Mutating a nanobody against a Trichoplax CARD domain-containing protein

The surface this nanobody covers on the Trichoplax CARD domain-containing protein is mostly helical, with short adjoining loops. It consists of a small hydrophobic patch bordered by polar and charged side chains, several of them aspartates.

Target: MVLSKYITDIIDKEYPQILSDVPLVDIVFDLRSIGLISDDEVDKLKDGCQSNKERIFHFIKILKSRSDDNYFQFCCILKDSQVTHIQDLGRKLEIEANASRNERDNLTSRNQATSSRTKASKSNI

Starting nanobody: QVQLVETGGGLVQPGGSLRLSCTASGFTISGKIATWYRQAPGKQRELVAVIMGRSNSTNYTDSVRGRFTISRDNTKNMVYLQMNSLKPEDTAVYYCNVGKIESWGQGTQVTVSS

Structure prediction before any mutation:
Amino acid sequence: MVLSKYITDIIDKEYPQILSDVPLVDIVFDLRSIGLISDDEVDKLKDGCQSNKERIFHFIKILKSRSDDNYFQFCCILKDSQVTHIQDLGRKLEIEANASRNERDNLTSRNQATSSRTKASKSNI
Amino acid sequence: QVQLVETGGGLVQPGGSLRLSCTASGFTISGKIATWYRQAPGKQRELVAVIMGRSNSTNYTDSVRGRFTISRDNTKNMVYLQMNSLKPEDTAVYYCNVGKIESWGQGTQVTVSS
Repeated sequence: MVLSKYITDIIDKEYPQILSDVPLVDIVFDLRSIGLISDDEVDKLKDGCQSNKERIFHFIKILKSRSDDNYFQFCCILKDSQVTHIQDLGRKLEIEANASRNERDNLTSRNQATSSRTKASKSNI
Repeated sequence: QVQLVETGGGLVQPGGSLRLSCTASGFTISGKIATWYRQAPGKQRELVAVIMGRSNSTNYTDSVRGRFTISRDNTKNMVYLQMNSLKPEDTAVYYCNVGKIESWGQGTQVTVSS
């Protein structure tokens, strides 16, 4: 299963803060415990990277290959941190994903209803 | 001997409730993330609920949010899943994991049928 595009867009937008704030070495076993990463991936992330930049790059590739549920679980791990700005990143990532999901759901419902008086139709003109 | 044992499954009508228990022995659950997974016949195992080791913050898959509640009791070395408003699609074998310790395949069967 692959991550939804609206979530990958959030990850790409927030990449600088993820690189800065995510304490990946400290949370690899938490990520393993929820099944987001494998035992081999724990070894790679802990010991197989030369820099935090490389570590985060590899982790993001893994995260994009997992489920939407795994993304929200990752957000929960960040929110469980003792460090306030890491907690805040977890909340931010979760809130952005929920907001984007709600917006997509609203557009789908509106399209299925075929019209809305609250929006001008651009089609046919 | 490190072990996780799930209990509390059974047959229940739609709209009913069940409480699952996961008993850990041979290790301490305190500080460890606990999860509940389920697997329906012919489907892949899916994560249902997670509870954080330090804050006890929780998260749920969309299909169960508002109906299921994960909790833990570190002094009894147990993890729970309260399942309310059960639906036929909740029918599955339920497994618990704690930290890097996984259930070894027995689980507890939940069947929701009229």

Every structure and outcome here is computed by a model, and none is measured. Numbering runs sequentially along each chain, without an antibody scheme. All mutations are in the binder, and each trial is compared with the parent, meaning the best design so far.

Trial 1. I33Y changes a CDR1 isoleucine that rests against the target's D30 and I77. Predicted affinity decreases. The model cannot place the variant reliably, but a tyrosine ring may be too bulky for this spot.

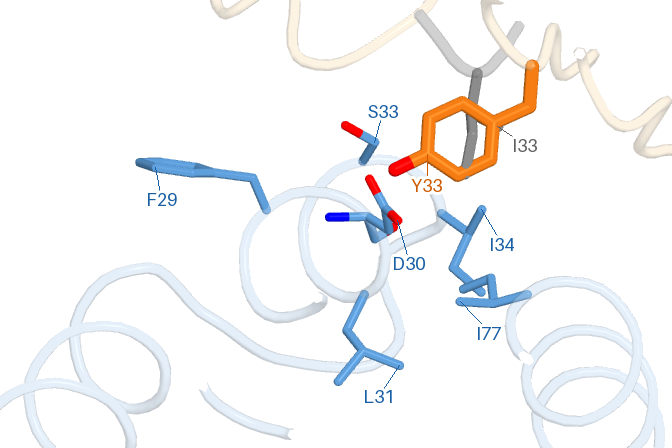
I33Y near target D30, S33, I34 and I77, with the old side chain gray, the new one orange and target residues blue. These views use one predicted model apiece and draw its polar contacts as dashes; the text follows the consensus of the predictions, so the two can differ.

Trial 2. T35V+M52P+G99A+E102S spans all three CDRs. On the target, T35 touches I34, M52 covers C76, I77 and D80, G99 grazes S33, and E102 pairs with R32. Predicted binding is reduced, and the docking is uncertain. Losing the methionine's packing or the salt bridge could each contribute.

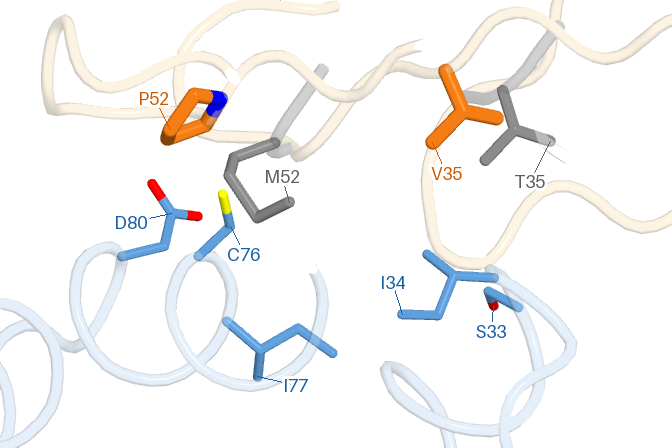
M52P and T35V with target S33, I34, C76, I77 and D80.

Trial 3. G99I+E102R alters the CDR3 glycine beside target S33 and the glutamate paired with target R32. The pair is predicted to impair binding. With no dependable structure, crowding at 99 and the charge reversal at 102 cannot be told apart as causes.

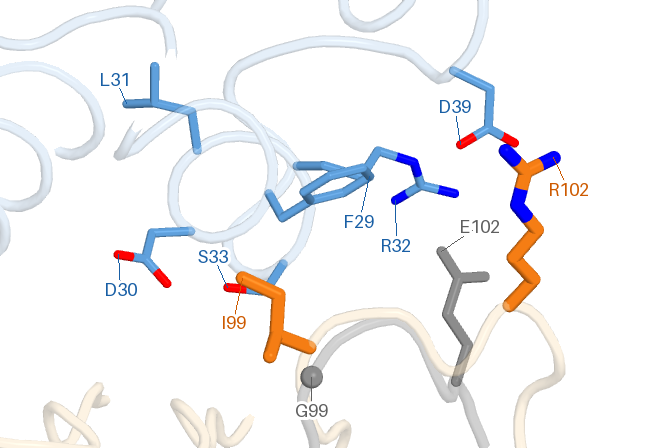
E102R and G99I, laid onto the parent's pose, near target R32, S33 and D39.

Trial 4. K100Y replaces a CDR3 lysine that has no lasting contact with the target. Predicted affinity increases sharply, and this becomes the parent. Y100 lies against target R32 and S33, hydrogen bonds to R32 and D39, and reaches S33 through its backbone. An aromatic ring probably suits the neighboring arginine better than another positive charge does, enough to outweigh the loss of the binder's E102 salt bridge.

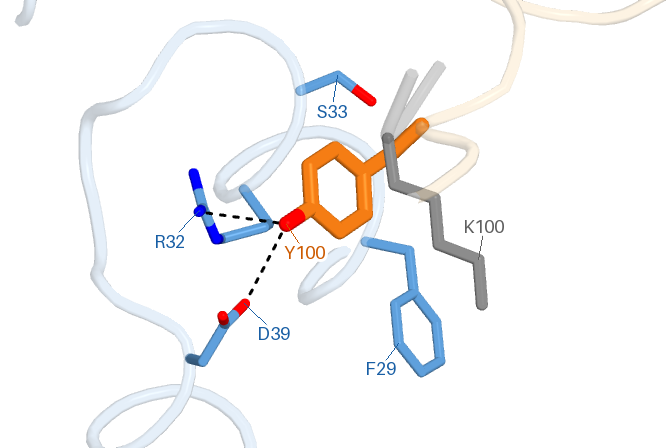
K100Y with target F29, R32, S33 and D39.

Trial 5. I33M swaps the branched side chain on target D30 for a longer, flexible one. Predicted affinity is much lower. M33 reaches target D30, I34 and I77, but the binder's V50 leaves target I34, and its N59 and Y100 each lose a hydrogen bond. The extra reach seems to come at the expense of the fit elsewhere.

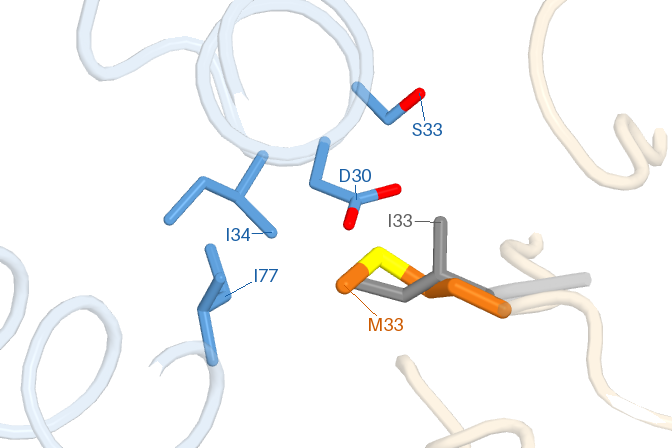
I33M with target D30, S33, I34 and I77.

Trial 6. I33M+S55T changes the isoleucine on target D30 together with a CDR2 serine that hydrogen bonds to target D80 through backbone and side chain. The combination is predicted to be very damaging, and no clear binding mode emerges. I33M alone already has a large cost, so this says little about threonine.

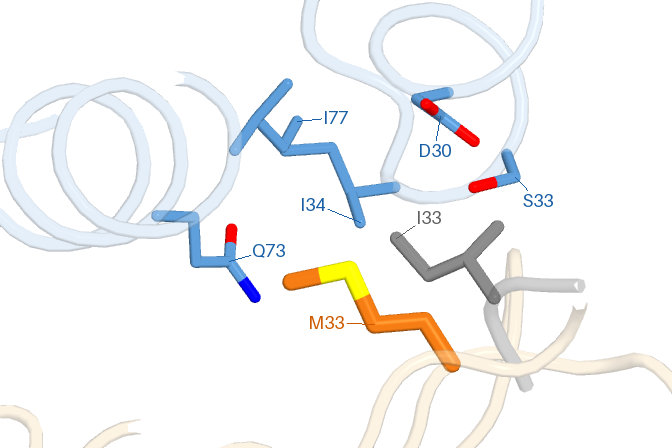
I33M near target D30, S33, I34, Q73 and I77.

Trial 7. G53K+S55T changes two CDR2 residues that both hydrogen bond to target D80. Predicted binding is improved, and both mutations are carried forward. The D80 bonds survive, and K53 adds a salt bridge to target D30. Linking the two aspartates is a plausible source of the gain, although neither mutation is tested alone.

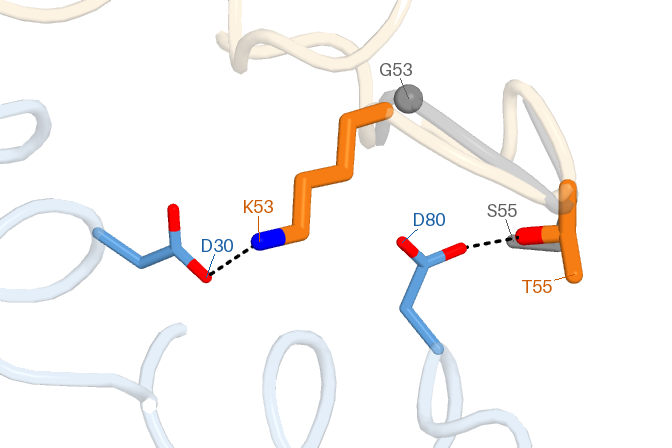
G53K and S55T with target D30 and D80.

Trial 8. I33V+M52R+G99Y+Y100I replaces residues touching the target's D30, S33 and I77 (I33), its C76, I77 and D80 (M52), its S33, lightly (G99), and its R32 and S33 (Y100). Predicted affinity decreases steeply. The modelled placement is unreliable, but putting a charge on the hydrophobic patch and removing the ring at 100 are both suspects.

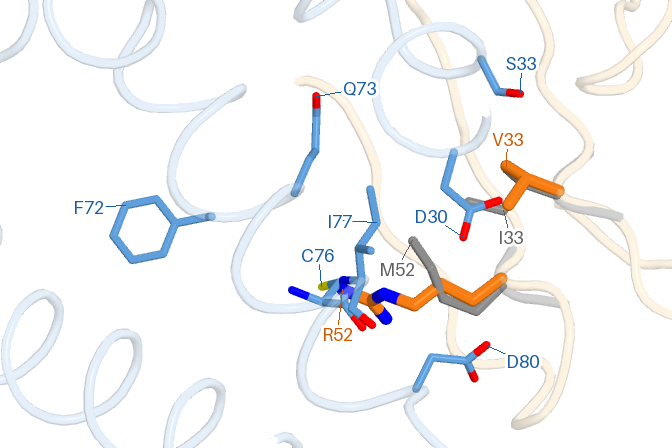
M52R and I33V, laid onto the parent's pose, near target D30, S33, C76, I77 and D80.

Trial 9. In T35G+R54Q, the threonine only brushes target S33, while the arginine hydrogen bonds to the backbone of target D80 and S81 and leans on Q82. Predicted binding is greatly reduced. G35 makes no stable contact. Q54 keeps its own backbone bond to D80 and packs on D80 and Q82, but lacks the arginine's bonds to the target backbone, which may explain part of the drop.

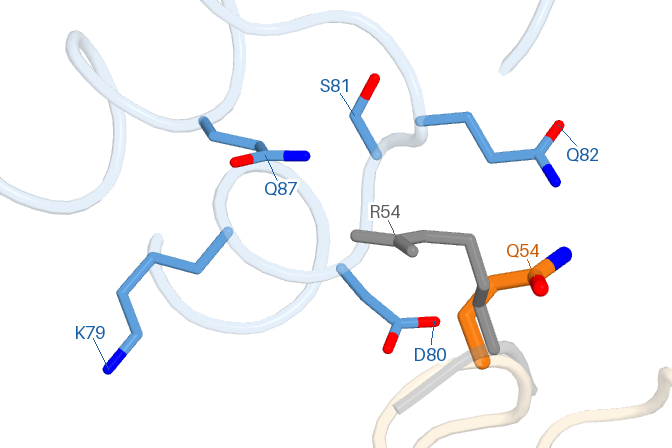
R54Q with target D80, S81 and Q82.

Trial 10. I33M+A34M+I101N+E102R changes the isoleucine on target D30, S33 and I77, plus three residues with no persistent contact in this parent. Predicted affinity is higher, and all four pass into the new parent. M33 sits on target D30 and I77, R102 forms a salt bridge with target D39, and M34 and N101 stay off the target. The binder's Y100 gains packing on target F29 but loses its hydrogen bond to R32. No single mutation can be credited, and the contrast with trial 5 suggests that the effect of M33 depends on its neighbors.

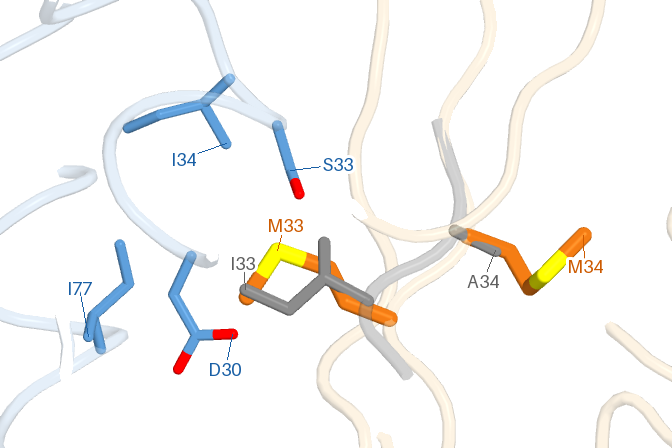
I33M and A34M near target D30, S33, I34 and I77.

Trial 11. M34A restores alanine at a binder position that does not engage the target. The reversion is predicted to be tolerated, with about the same affinity, and the parent keeps M34. A34 makes no contact either. The bridge from binder R102 to target D39 disappears, so neither that bridge nor M34 looks essential.

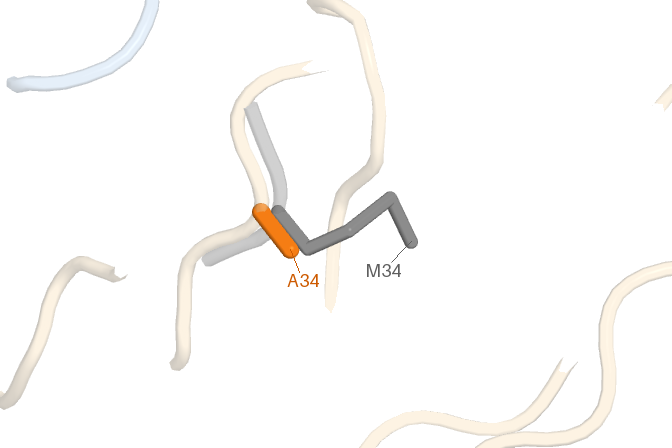
M34A, with no target residue close enough to be drawn.

Trial 12. N59M replaces an asparagine that hydrogen bonds to target Q73 and rests on Q73 and C76. Predicted binding is essentially unchanged, so N59 stays. In a shifted pose, M59 touches the same two residues plus the target's terminal I125, while binder T61 and D62 let go of target D69. New packing may be offsetting the lost polar contacts.

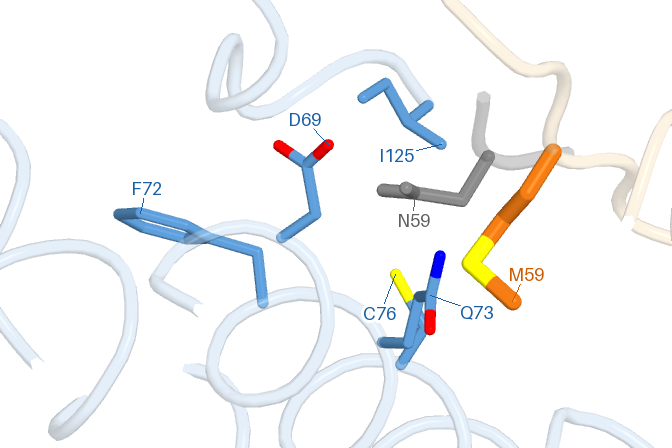
N59M with target D69, Q73, C76 and I125.

Trial 13. T35A+R54E trims the threonine near target S33 and reverses the charge of the arginine that holds the D80, S81 and Q82 stretch of the target. Predicted affinity is far lower. A35 still skims S33. E54 hydrogen bonds to Q82 but loses the bonds to the target backbone, as expected of a carboxylate, which cannot donate to carbonyls. Its charge may also be unwelcome near D80.

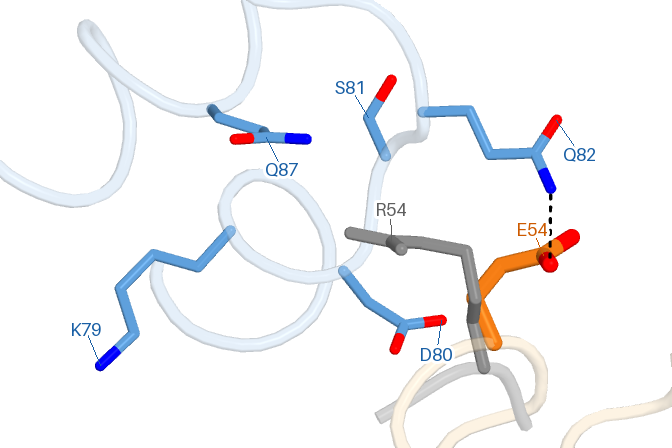
R54E with target D80, S81 and Q82.

Trial 14. M33L+T35L+N59I+Y100L puts aliphatic side chains at four positions. On the target, M33 touches D30 and I77, T35 grazes S33, N59 meets Q73 and C76, and Y100 lies on F29 and R32. The set is predicted to impair binding severely. L33 now touches only S33, L35 adds nothing, and I59 loses the Q73 hydrogen bond. L100 still covers F29 and R32, but binder R102 ends up near the like-charged target R32. Added hydrophobicity apparently cannot replace a specific fit.

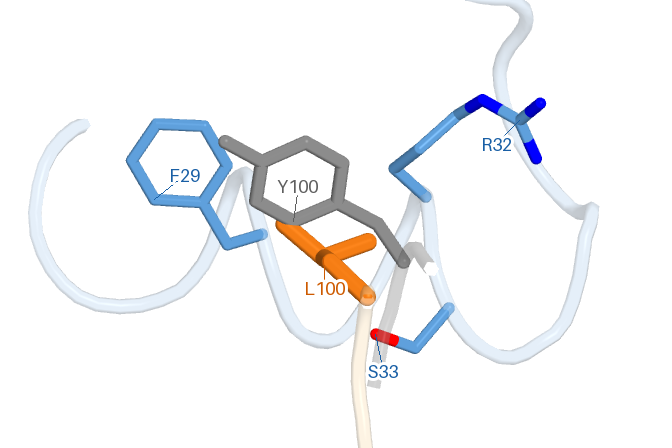
Y100L with target F29, R32 and S33.

Trial 15. R54W changes only the arginine that bonds to the backbone of target D80 and S81. Predicted affinity decreases. W54 packs on target D80 and Q82 without making those bonds, and the pose shifts, with binder N59 losing its packing on target Q73 and C76. This single mutation is the most direct hint that bulk cannot substitute for arginine's hydrogen bond donors.

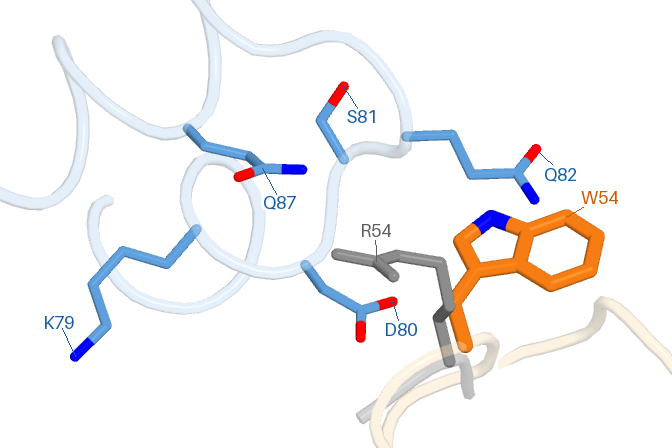
R54W with target D80, S81 and Q82.

Trial 16. M52F+K53Y+T55I+N56R rewrites much of CDR2. M52 covers target C76, I77 and D80, K53 pairs with target D30, T55 hydrogen bonds to D80, and N56 only just reaches D80. Predicted binding is strongly reduced. F52 keeps the methionine's contacts and R56 finds no partner. Y53 loses the salt bridge, and I55 trades its side-chain hydrogen bond for packing on target C76 and K79. The weaker polar hold on both aspartates is a likely contributor.

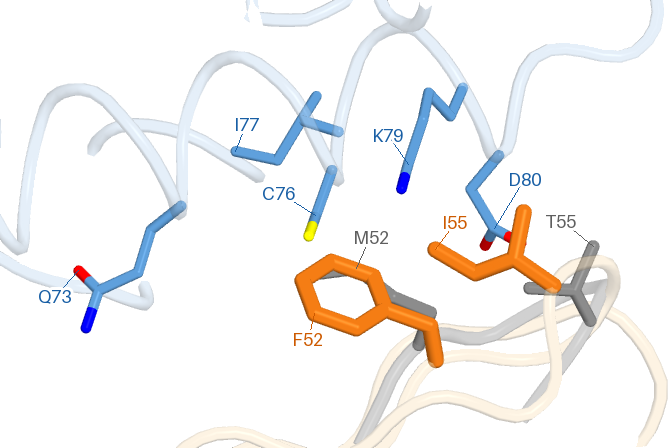
M52F and T55I with target C76, I77, K79 and D80.

Trial 17. R54F+T55P+G99N+R102T changes the two residues bonded to target D80, the glycine by target S33 and the arginine paired with target D39. It is predicted to be highly damaging, and the model settles on no trustworthy complex. Proline has neither a backbone NH nor a hydroxyl to offer D80, which may be part of the reason.

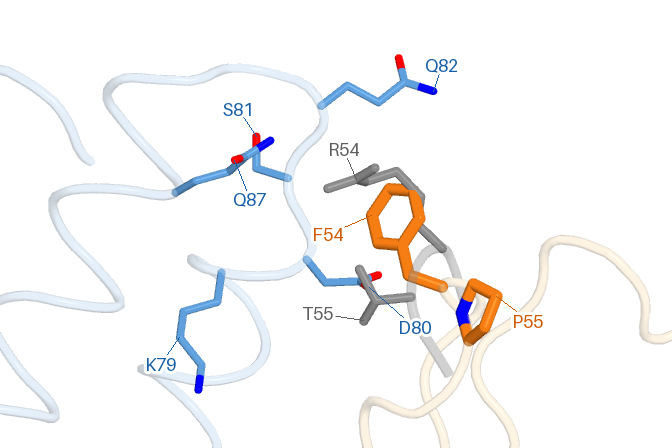
R54F and T55P, laid onto the parent's pose, near target D80, S81 and Q82.

Trial 18. M33T+T35S+K53N+R54H alters the residues at target D30 and I77 (M33), S33 (T35), D30 and D80 (K53), and D80 through Q82 (R54). Predicted affinity is much lower. T33 and N53 hydrogen bond to target D30, and S35 to target S33. However, the I77 packing at 33, the salt bridge at 53 and the arginine's bonds to the target backbone are all gone. The new bonds appear to be a poor exchange.

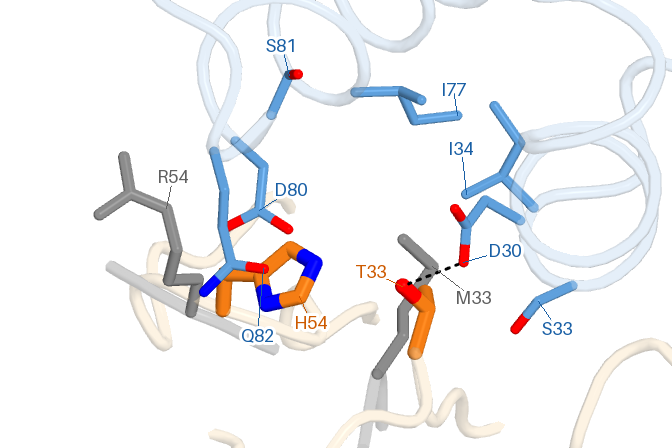
R54H and M33T with target D30, I77, D80, S81 and Q82.

The best design is the one from trial 10, carrying I33M+A34M+G53K+S55T+K100Y+I101N+E102R. Its predicted affinity is far higher than that of the starting nanobody, and its interface is modelled with confidence.

Final nanobody: QVQLVETGGGLVQPGGSLRLSCTASGFTISGKMMTWYRQAPGKQRELVAVIMKRTNSTNYTDSVRGRFTISRDNTKNMVYLQMNSLKPEDTAVYYCNVGYNRSWGQGTQVTVSS

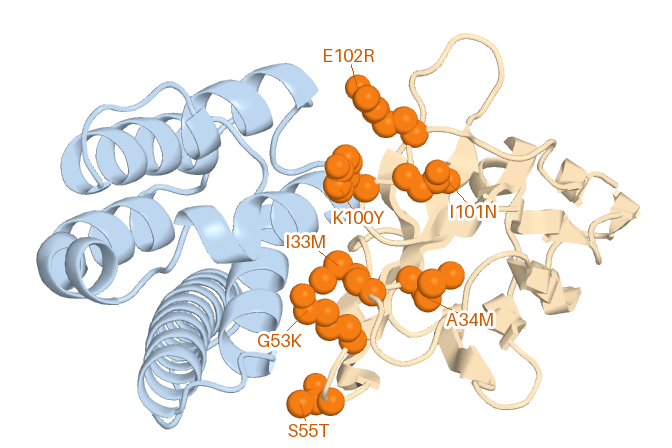
The final complex, with the target pale blue, the binder pale orange and side chains that differ from the start as orange spheres.

The predictions favor a binder whose CDR2 grips target D80 with backbone hydrogen bonds from positions 53 to 55. They favor lysine at 53 to pair with target D30, arginine at 54 to bond to the backbone of target D80 and S81, and a small hydroxyl side chain at 55. In CDR3, the clearest single gain comes from tyrosine at 100, lying against target R32.

The target's I34, C76 and I77 are covered by the binder's hydrophobic L47, V50, M52 and M33, with the choice of methionine or isoleucine at 33 depending on context. Binder Y37 bonds to the backbone around target G35, and T61 and R65 meet target D69. Binder positions 34 and 59 show some freedom, and the salt bridge from R102 to target D39 looks optional.

The predictions argue against tyrosine at 33 and against replacing R54. With less certainty, since these changes come only in combinations, they also disfavor proline in CDR2, a charge at 52, a side chain at 99, and giving up the polar contacts at 53 and 55 for hydrophobic bulk.